Designing a nanobody against Raineyella thioredoxin

Target, thioredoxin from Raineyella (possibly a single domain): MENPTLDAVTDTTFAERVLAAEVPVLVDYWATWCSPCRQLDPILEELAVRYRDRVRFLRLDTDANAVTPDAQRVRGVPTVQIFVAGQEVRRFQGAKTKRELQDAVESVLA

Starting binder, a 123-residue nanobody: QVQLQESGGGLVQPGGSLRLSCAASGDISGITSMGWYRQAPGHQRELVAVKSKTGLIYYTESVKGRFTISRDNARKMVYLQMNSLKPEDTAVYYCNALLIRILPGLYDETDYWGQGTQVTVSS

The site took in target helix residues such as Ala15 and Leu19, the loop from Ala21 to Pro24, and two strands joined by a turn at Ala85 and Gly86. The binder met it with framework residues and all three binding loops, CDR1 to CDR3. Numbering runs sequentially along each chain and follows no antibody scheme. All structures and outcomes were computed, and none was checked by experiment. Each candidate was built on the best design so far and compared with it.

Candidate 1. The binder received isoleucine in place of Leu56, a CDR2 residue that lay against target Val23, Pro24 and Val84. Predicted binding decreased, and the mutation was dropped. No reliable pose emerged. These residues are equal in size, so branching nearer the backbone probably suited this hydrophobic patch less well.

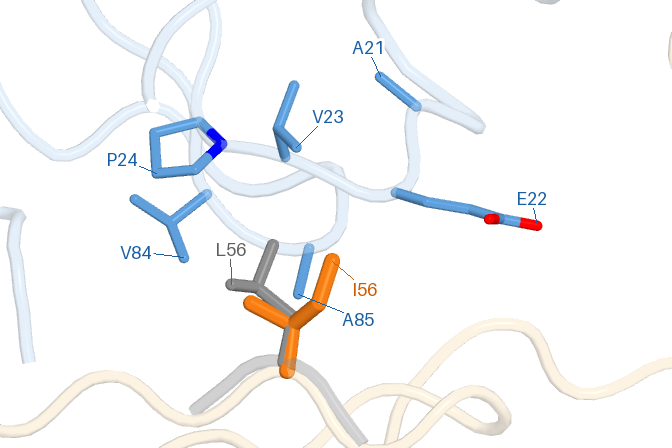
Isoleucine (orange) in place of Leu56 (gray), with target residues (blue) including Val23, Pro24 and Val84. The close-ups each come from a single predicted structure, whose polar contacts are dashed; the text follows the consensus of the predictions, so the two can differ.

Candidate 2. Aspartate went in place of binder Ile102, which touched target Ala15 and Glu16 from CDR3. The modelled association seemed to deteriorate sharply, leaving no trustworthy pose. A carboxylate would offer little nonpolar surface and could repel Glu16.

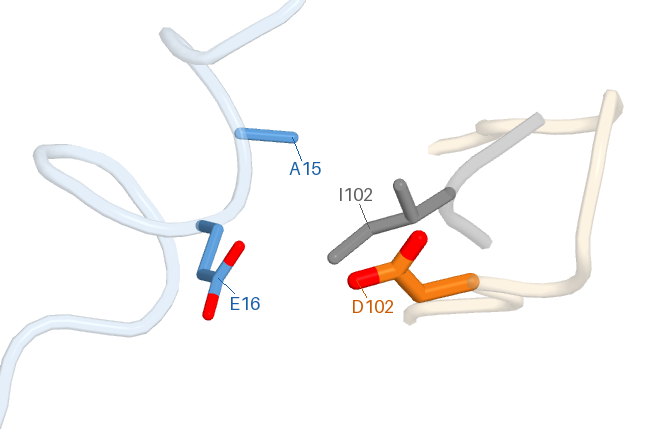
Aspartate in place of Ile102, overlaid on the earlier pose, with target Ala15 and Glu16.

Candidate 3. CDR2 took glutamine in place of Ser52, which rested on target Ala85. This greatly lowered predicted binding. The binder could not be placed with confidence, perhaps because the longer side chain crowded the turn.

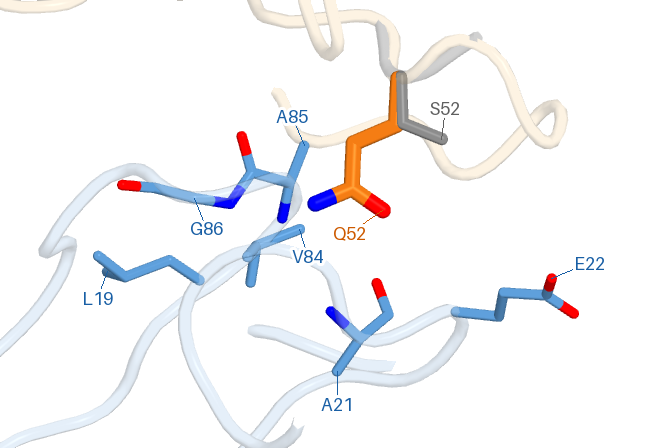
Glutamine in place of Ser52, overlaid on the earlier pose, near target Val84, Ala85 and Gly86.

Candidate 4. Lysine was put in place of Tyr58, whose CDR2 ring covered target Val84, Val89 and Val108. The predicted association was strongly disfavored relative to the best design so far, and the pose was uncertain. A flexible, charged chain was presumably a poor cover for these valines.

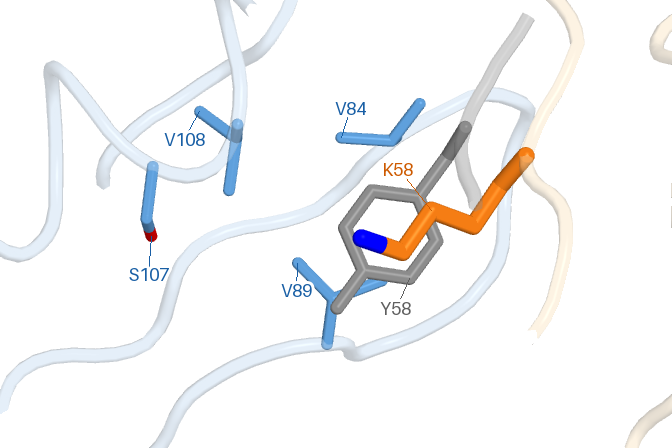
Lysine in place of Tyr58, with target Val84, Val89 and Val108.

Candidate 5. This candidate carried glutamate in place of binder Ser52, the neighbor of target Ala85. The prediction was a large loss of affinity, with no dependable pose. Neutral glutamine had fared similarly, suggesting that size mattered more than charge.

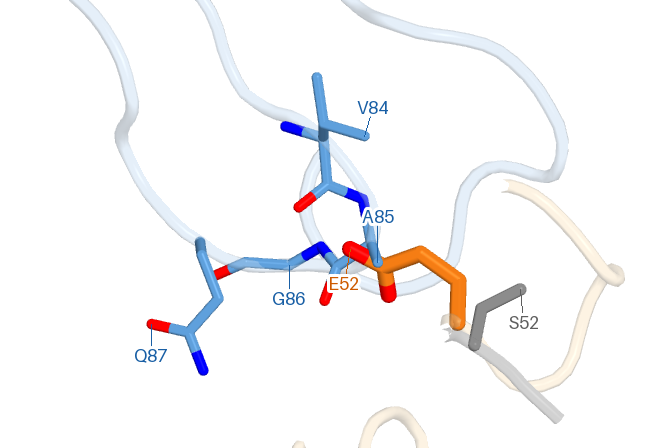
Glutamate in place of Ser52, overlaid on the earlier pose, with target Val84 to Gln87.

Candidate 6. CDR1 received threonine in place of Ser33, which touched target Ala85 and hydrogen-bonded to its backbone. The modelled complex was about equally stable, and the mutation was not kept. Threonine preserved the bond, probably through its own hydroxyl, but not the packing. Binder Leu56 traded target Pro24 for Glu22 and Ala85, while binder Val50 left Ala85.

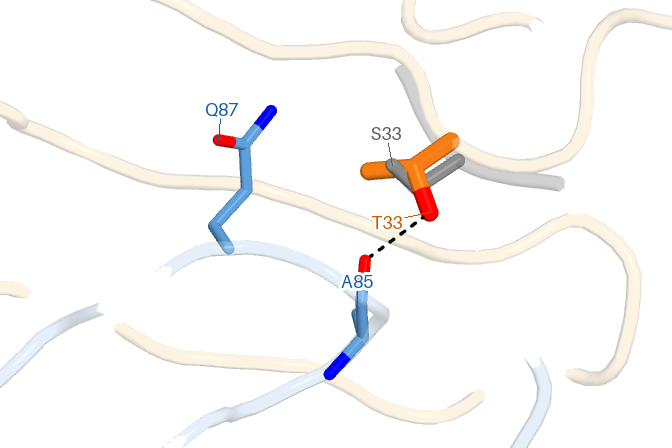
Threonine in place of Ser33, with target Ala85 and Gln87.

Candidate 7. Asparagine stood in place of binder Tyr58, the ring on the target's valines. Computed binding fell steeply, and no convincing pose was found. A short polar amide likely left that hydrophobic surface uncovered.

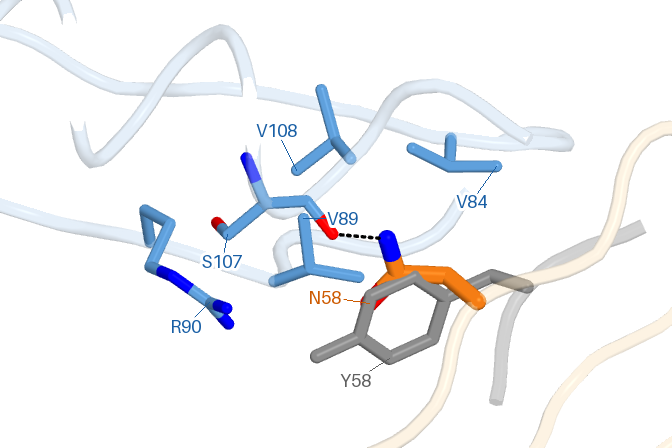
Asparagine in place of Tyr58, with target Val84, Val89, Arg90 and Val108.

Candidate 8. The mutation was tryptophan in place of binder Ser52, beside target Ala85. The association appeared much weaker in the model, and the pose was unresolved. The bulky indole probably had no room against the turn.

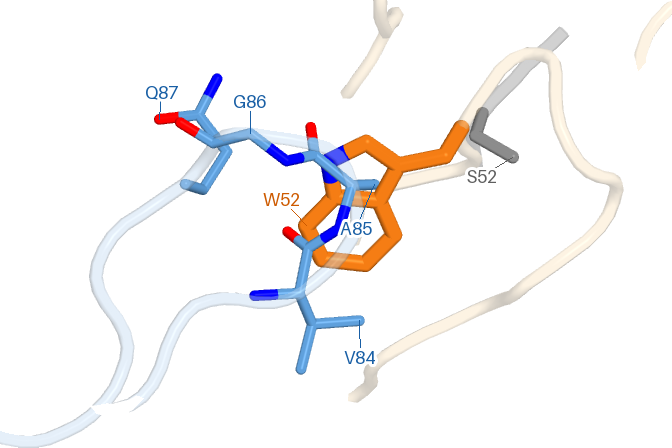
Tryptophan in place of Ser52, overlaid on the earlier pose, with target Val84 to Gln87.

Candidate 9. Serine went in place of Val50, a CDR2 residue in contact with target Ala85 and Gln87. This cut predicted binding severely and gave no reliable pose. A smaller, polar side chain may have left a gap where valine had supported the turn.

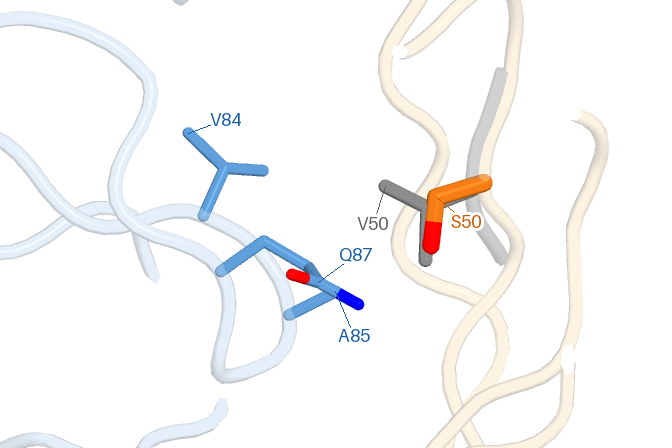
Serine in place of Val50, with target Val84, Ala85 and Gln87.

Candidate 10. The binder carried leucine in place of Ser52, which lay on target Ala85. The prediction heavily favored the best design so far, and the candidate had no credible pose. Polar, charged, aromatic and aliphatic replacements had now all fared badly, pointing to a limit on size.

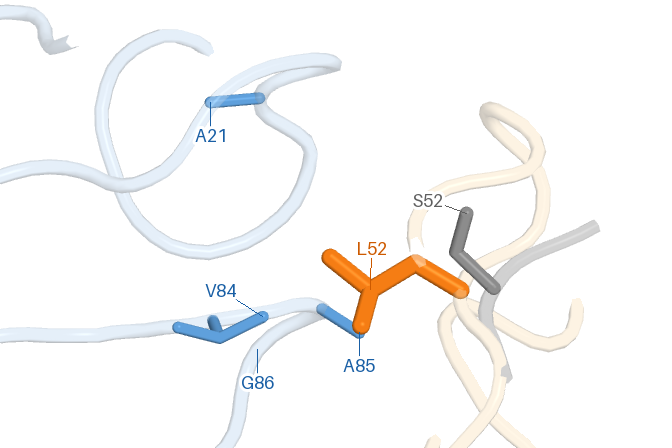
Leucine in place of Ser52, overlaid on the earlier pose, near target Val84, Ala85 and Gly86.

Candidate 11. Methionine was tried in place of binder Tyr58, over target Val84, Val89 and Val108. A large loss of affinity was predicted, again without a secure pose. Hydrophobicity alone seemed insufficient, and the patch probably needed tyrosine's broad, rigid ring.

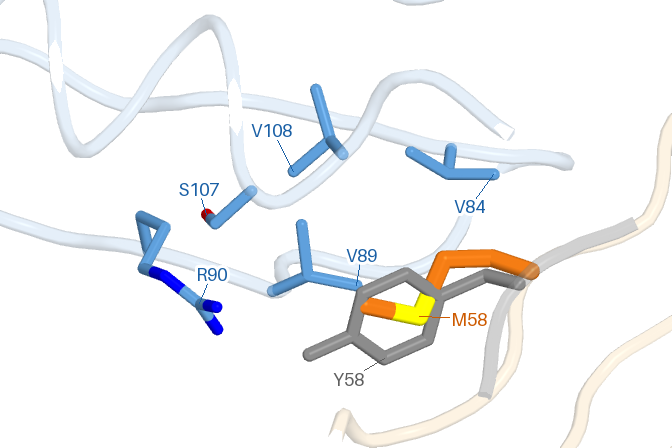
Methionine in place of Tyr58, with target Val84, Val89, Arg90 and Val108.

Candidate 12. CDR3 took glycine in place of Asn96, which hydrogen-bonded to target Gln87. The computed complex was about as stable as before, and Asn96 was retained. Glycine made no lasting target contact, so the bond seemed dispensable, perhaps because binder Tyr37 also bonded to Gln87.

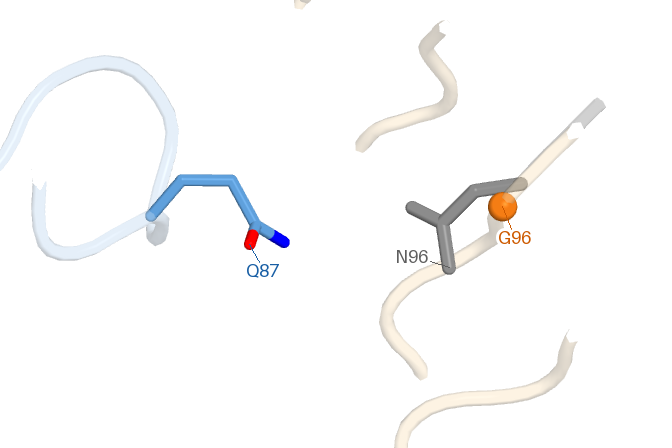
Glycine in place of Asn96, with target Gln87.

Candidate 13. Methionine went in place of Ile100, the CDR3 residue resting on target Leu19. Predicted binding dropped sharply, and the binder's placement became uncertain. Compact, branched isoleucine may have fitted the helix better than a flexible chain.

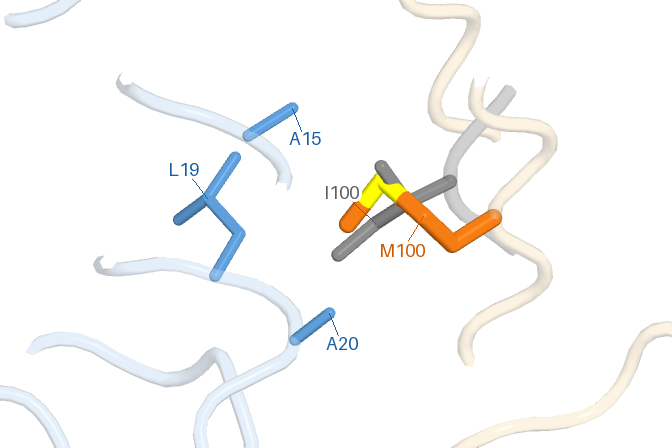
Methionine in place of Ile100, with target Ala15, Leu19 and Ala20.

Candidate 14. The binder received histidine in place of Glu109, a CDR3 residue that only grazed target Leu19 and Gln72. The modelled association seemed to improve, making this the best design so far. His109 settled against Leu19, where a largely neutral ring probably suited better than a carboxylate. Binder Tyr37 and Leu47 gained packing against target Gln87, and binder Ile100 reached Ala20. Binder Ile102 lost Ala15, and Tyr107 lost Leu19.

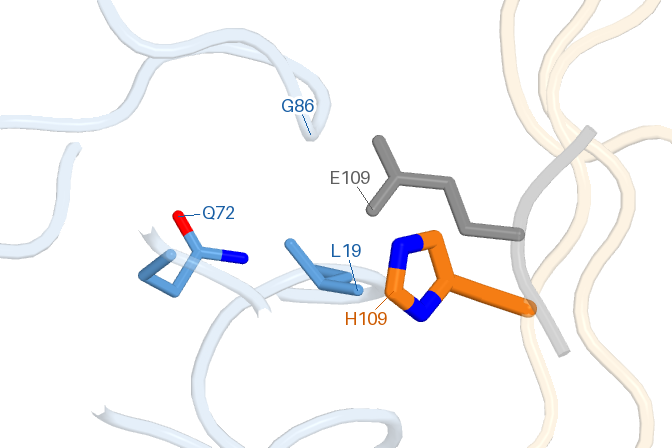
Histidine in place of Glu109, with target Leu19, Gln72 and Gly86.

Candidate 15. With His109 carried forward, phenylalanine went in place of binder Ile102, which now touched only target Glu16. This kept predicted binding about steady and was not adopted. Phe102 also lay against Glu16, and binder Asp111 gained a hydrogen bond to target Gln87. The position apparently accepted either nonpolar shape.

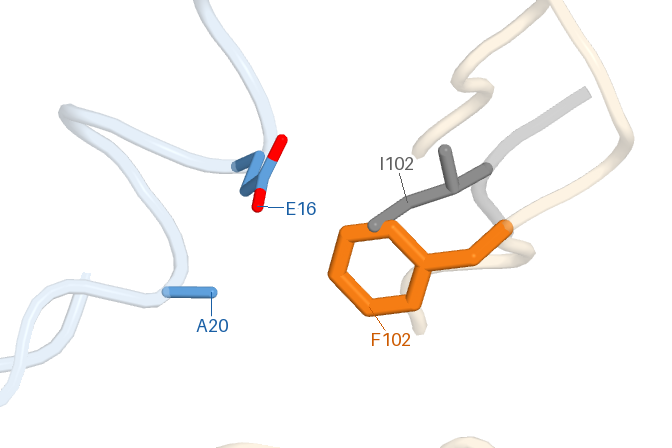
Phenylalanine in place of Ile102, with target Glu16 and Ala20.

Candidate 16. Phenylalanine was put in place of binder Ser33, the hydrogen-bond partner of the target's Ala85 backbone. The predicted association was far less favorable, with no trustworthy pose. Unlike threonine, phenylalanine lacked a hydroxyl, and its ring probably crowded the turn.

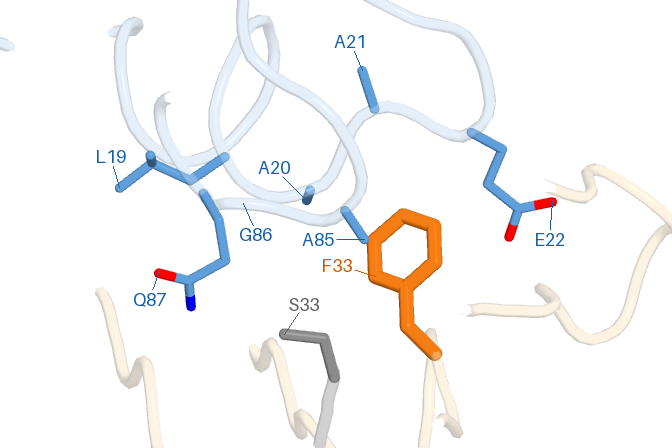
Phenylalanine in place of Ser33, with target residues including Ala85, Gly86 and Gln87.

Candidate 17. CDR3 took asparagine in place of Asp111, which made only marginal contact with target Gln87. A large gain of affinity was predicted, and this became the best design so far. Asn111 hydrogen-bonded to Gln87, and its amide could both donate and accept. Aspartate had bonded there in candidate 15 without evident benefit, so removing the charge may also have mattered.

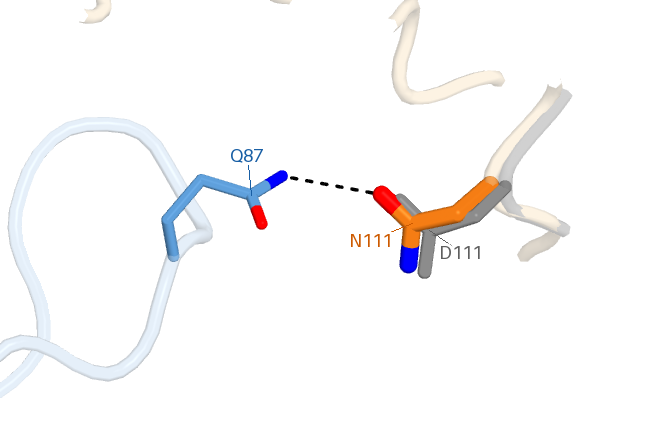
Asparagine in place of Asp111, with target Gln87.

Candidate 18. The design bearing His109 and Asn111 received proline in place of Tyr107, a CDR3 residue lying on target Ala15. The modelled complex was more stable, and the mutation was kept. Pro107 had no persistent target contact, while binder Leu56 exchanged target Pro24 for Glu22. These contacts did not explain the gain, though proline may have stiffened the loop.

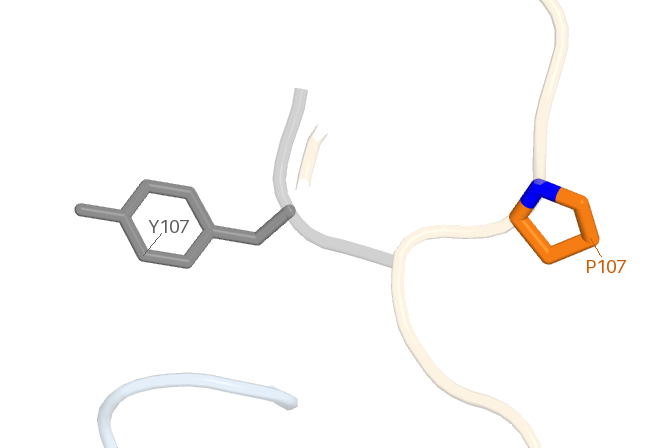
Proline in place of Tyr107, with the old binder overlaid on the new pose and no target residue near enough to draw.

The best design overall combined Pro107, His109 and Asn111. It had a confidently modelled interface and was predicted to bind far better than the starting nanobody.

Final sequence: QVQLQESGGGLVQPGGSLRLSCAASGDISGITSMGWYRQAPGHQRELVAVKSKTGLIYYTESVKGRFTISRDNARKMVYLQMNSLKPEDTAVYYCNALLIRILPGLPDHTNYWGQGTQVTVSS

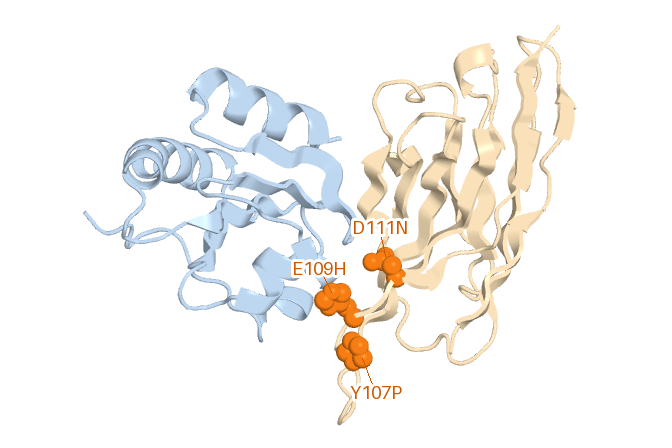
The final complex, with the target pale blue, the binder pale orange and the mutated side chains as orange spheres.

Against this target, the predictions favored a close fit around the turn from Ala85 to Gln87. On the binder, that meant a small hydroxyl side chain at 33, serine at 52 and nonpolar valine at 50. Target Gln87 was held by binder Tyr37, Leu47 and a neutral amide at 111, whereas the bond from Asn96 appeared optional. The hydrophobic surface around target Val23, Val84 and Val89 was best served by binder Leu56 and the ring of Tyr58. Toward the helix bearing target Ala15 and Leu19, the predictions preferred binder Ile100 and His109, a nonpolar residue at 102 and proline at 107.

They disfavored bulk at binder positions 33 and 52, serine at 50, loss of the ring at 58, and acidic side chains at 102, 109 and 111. Even conservative hydrophobic swaps at 56 and 100 lowered predicted binding.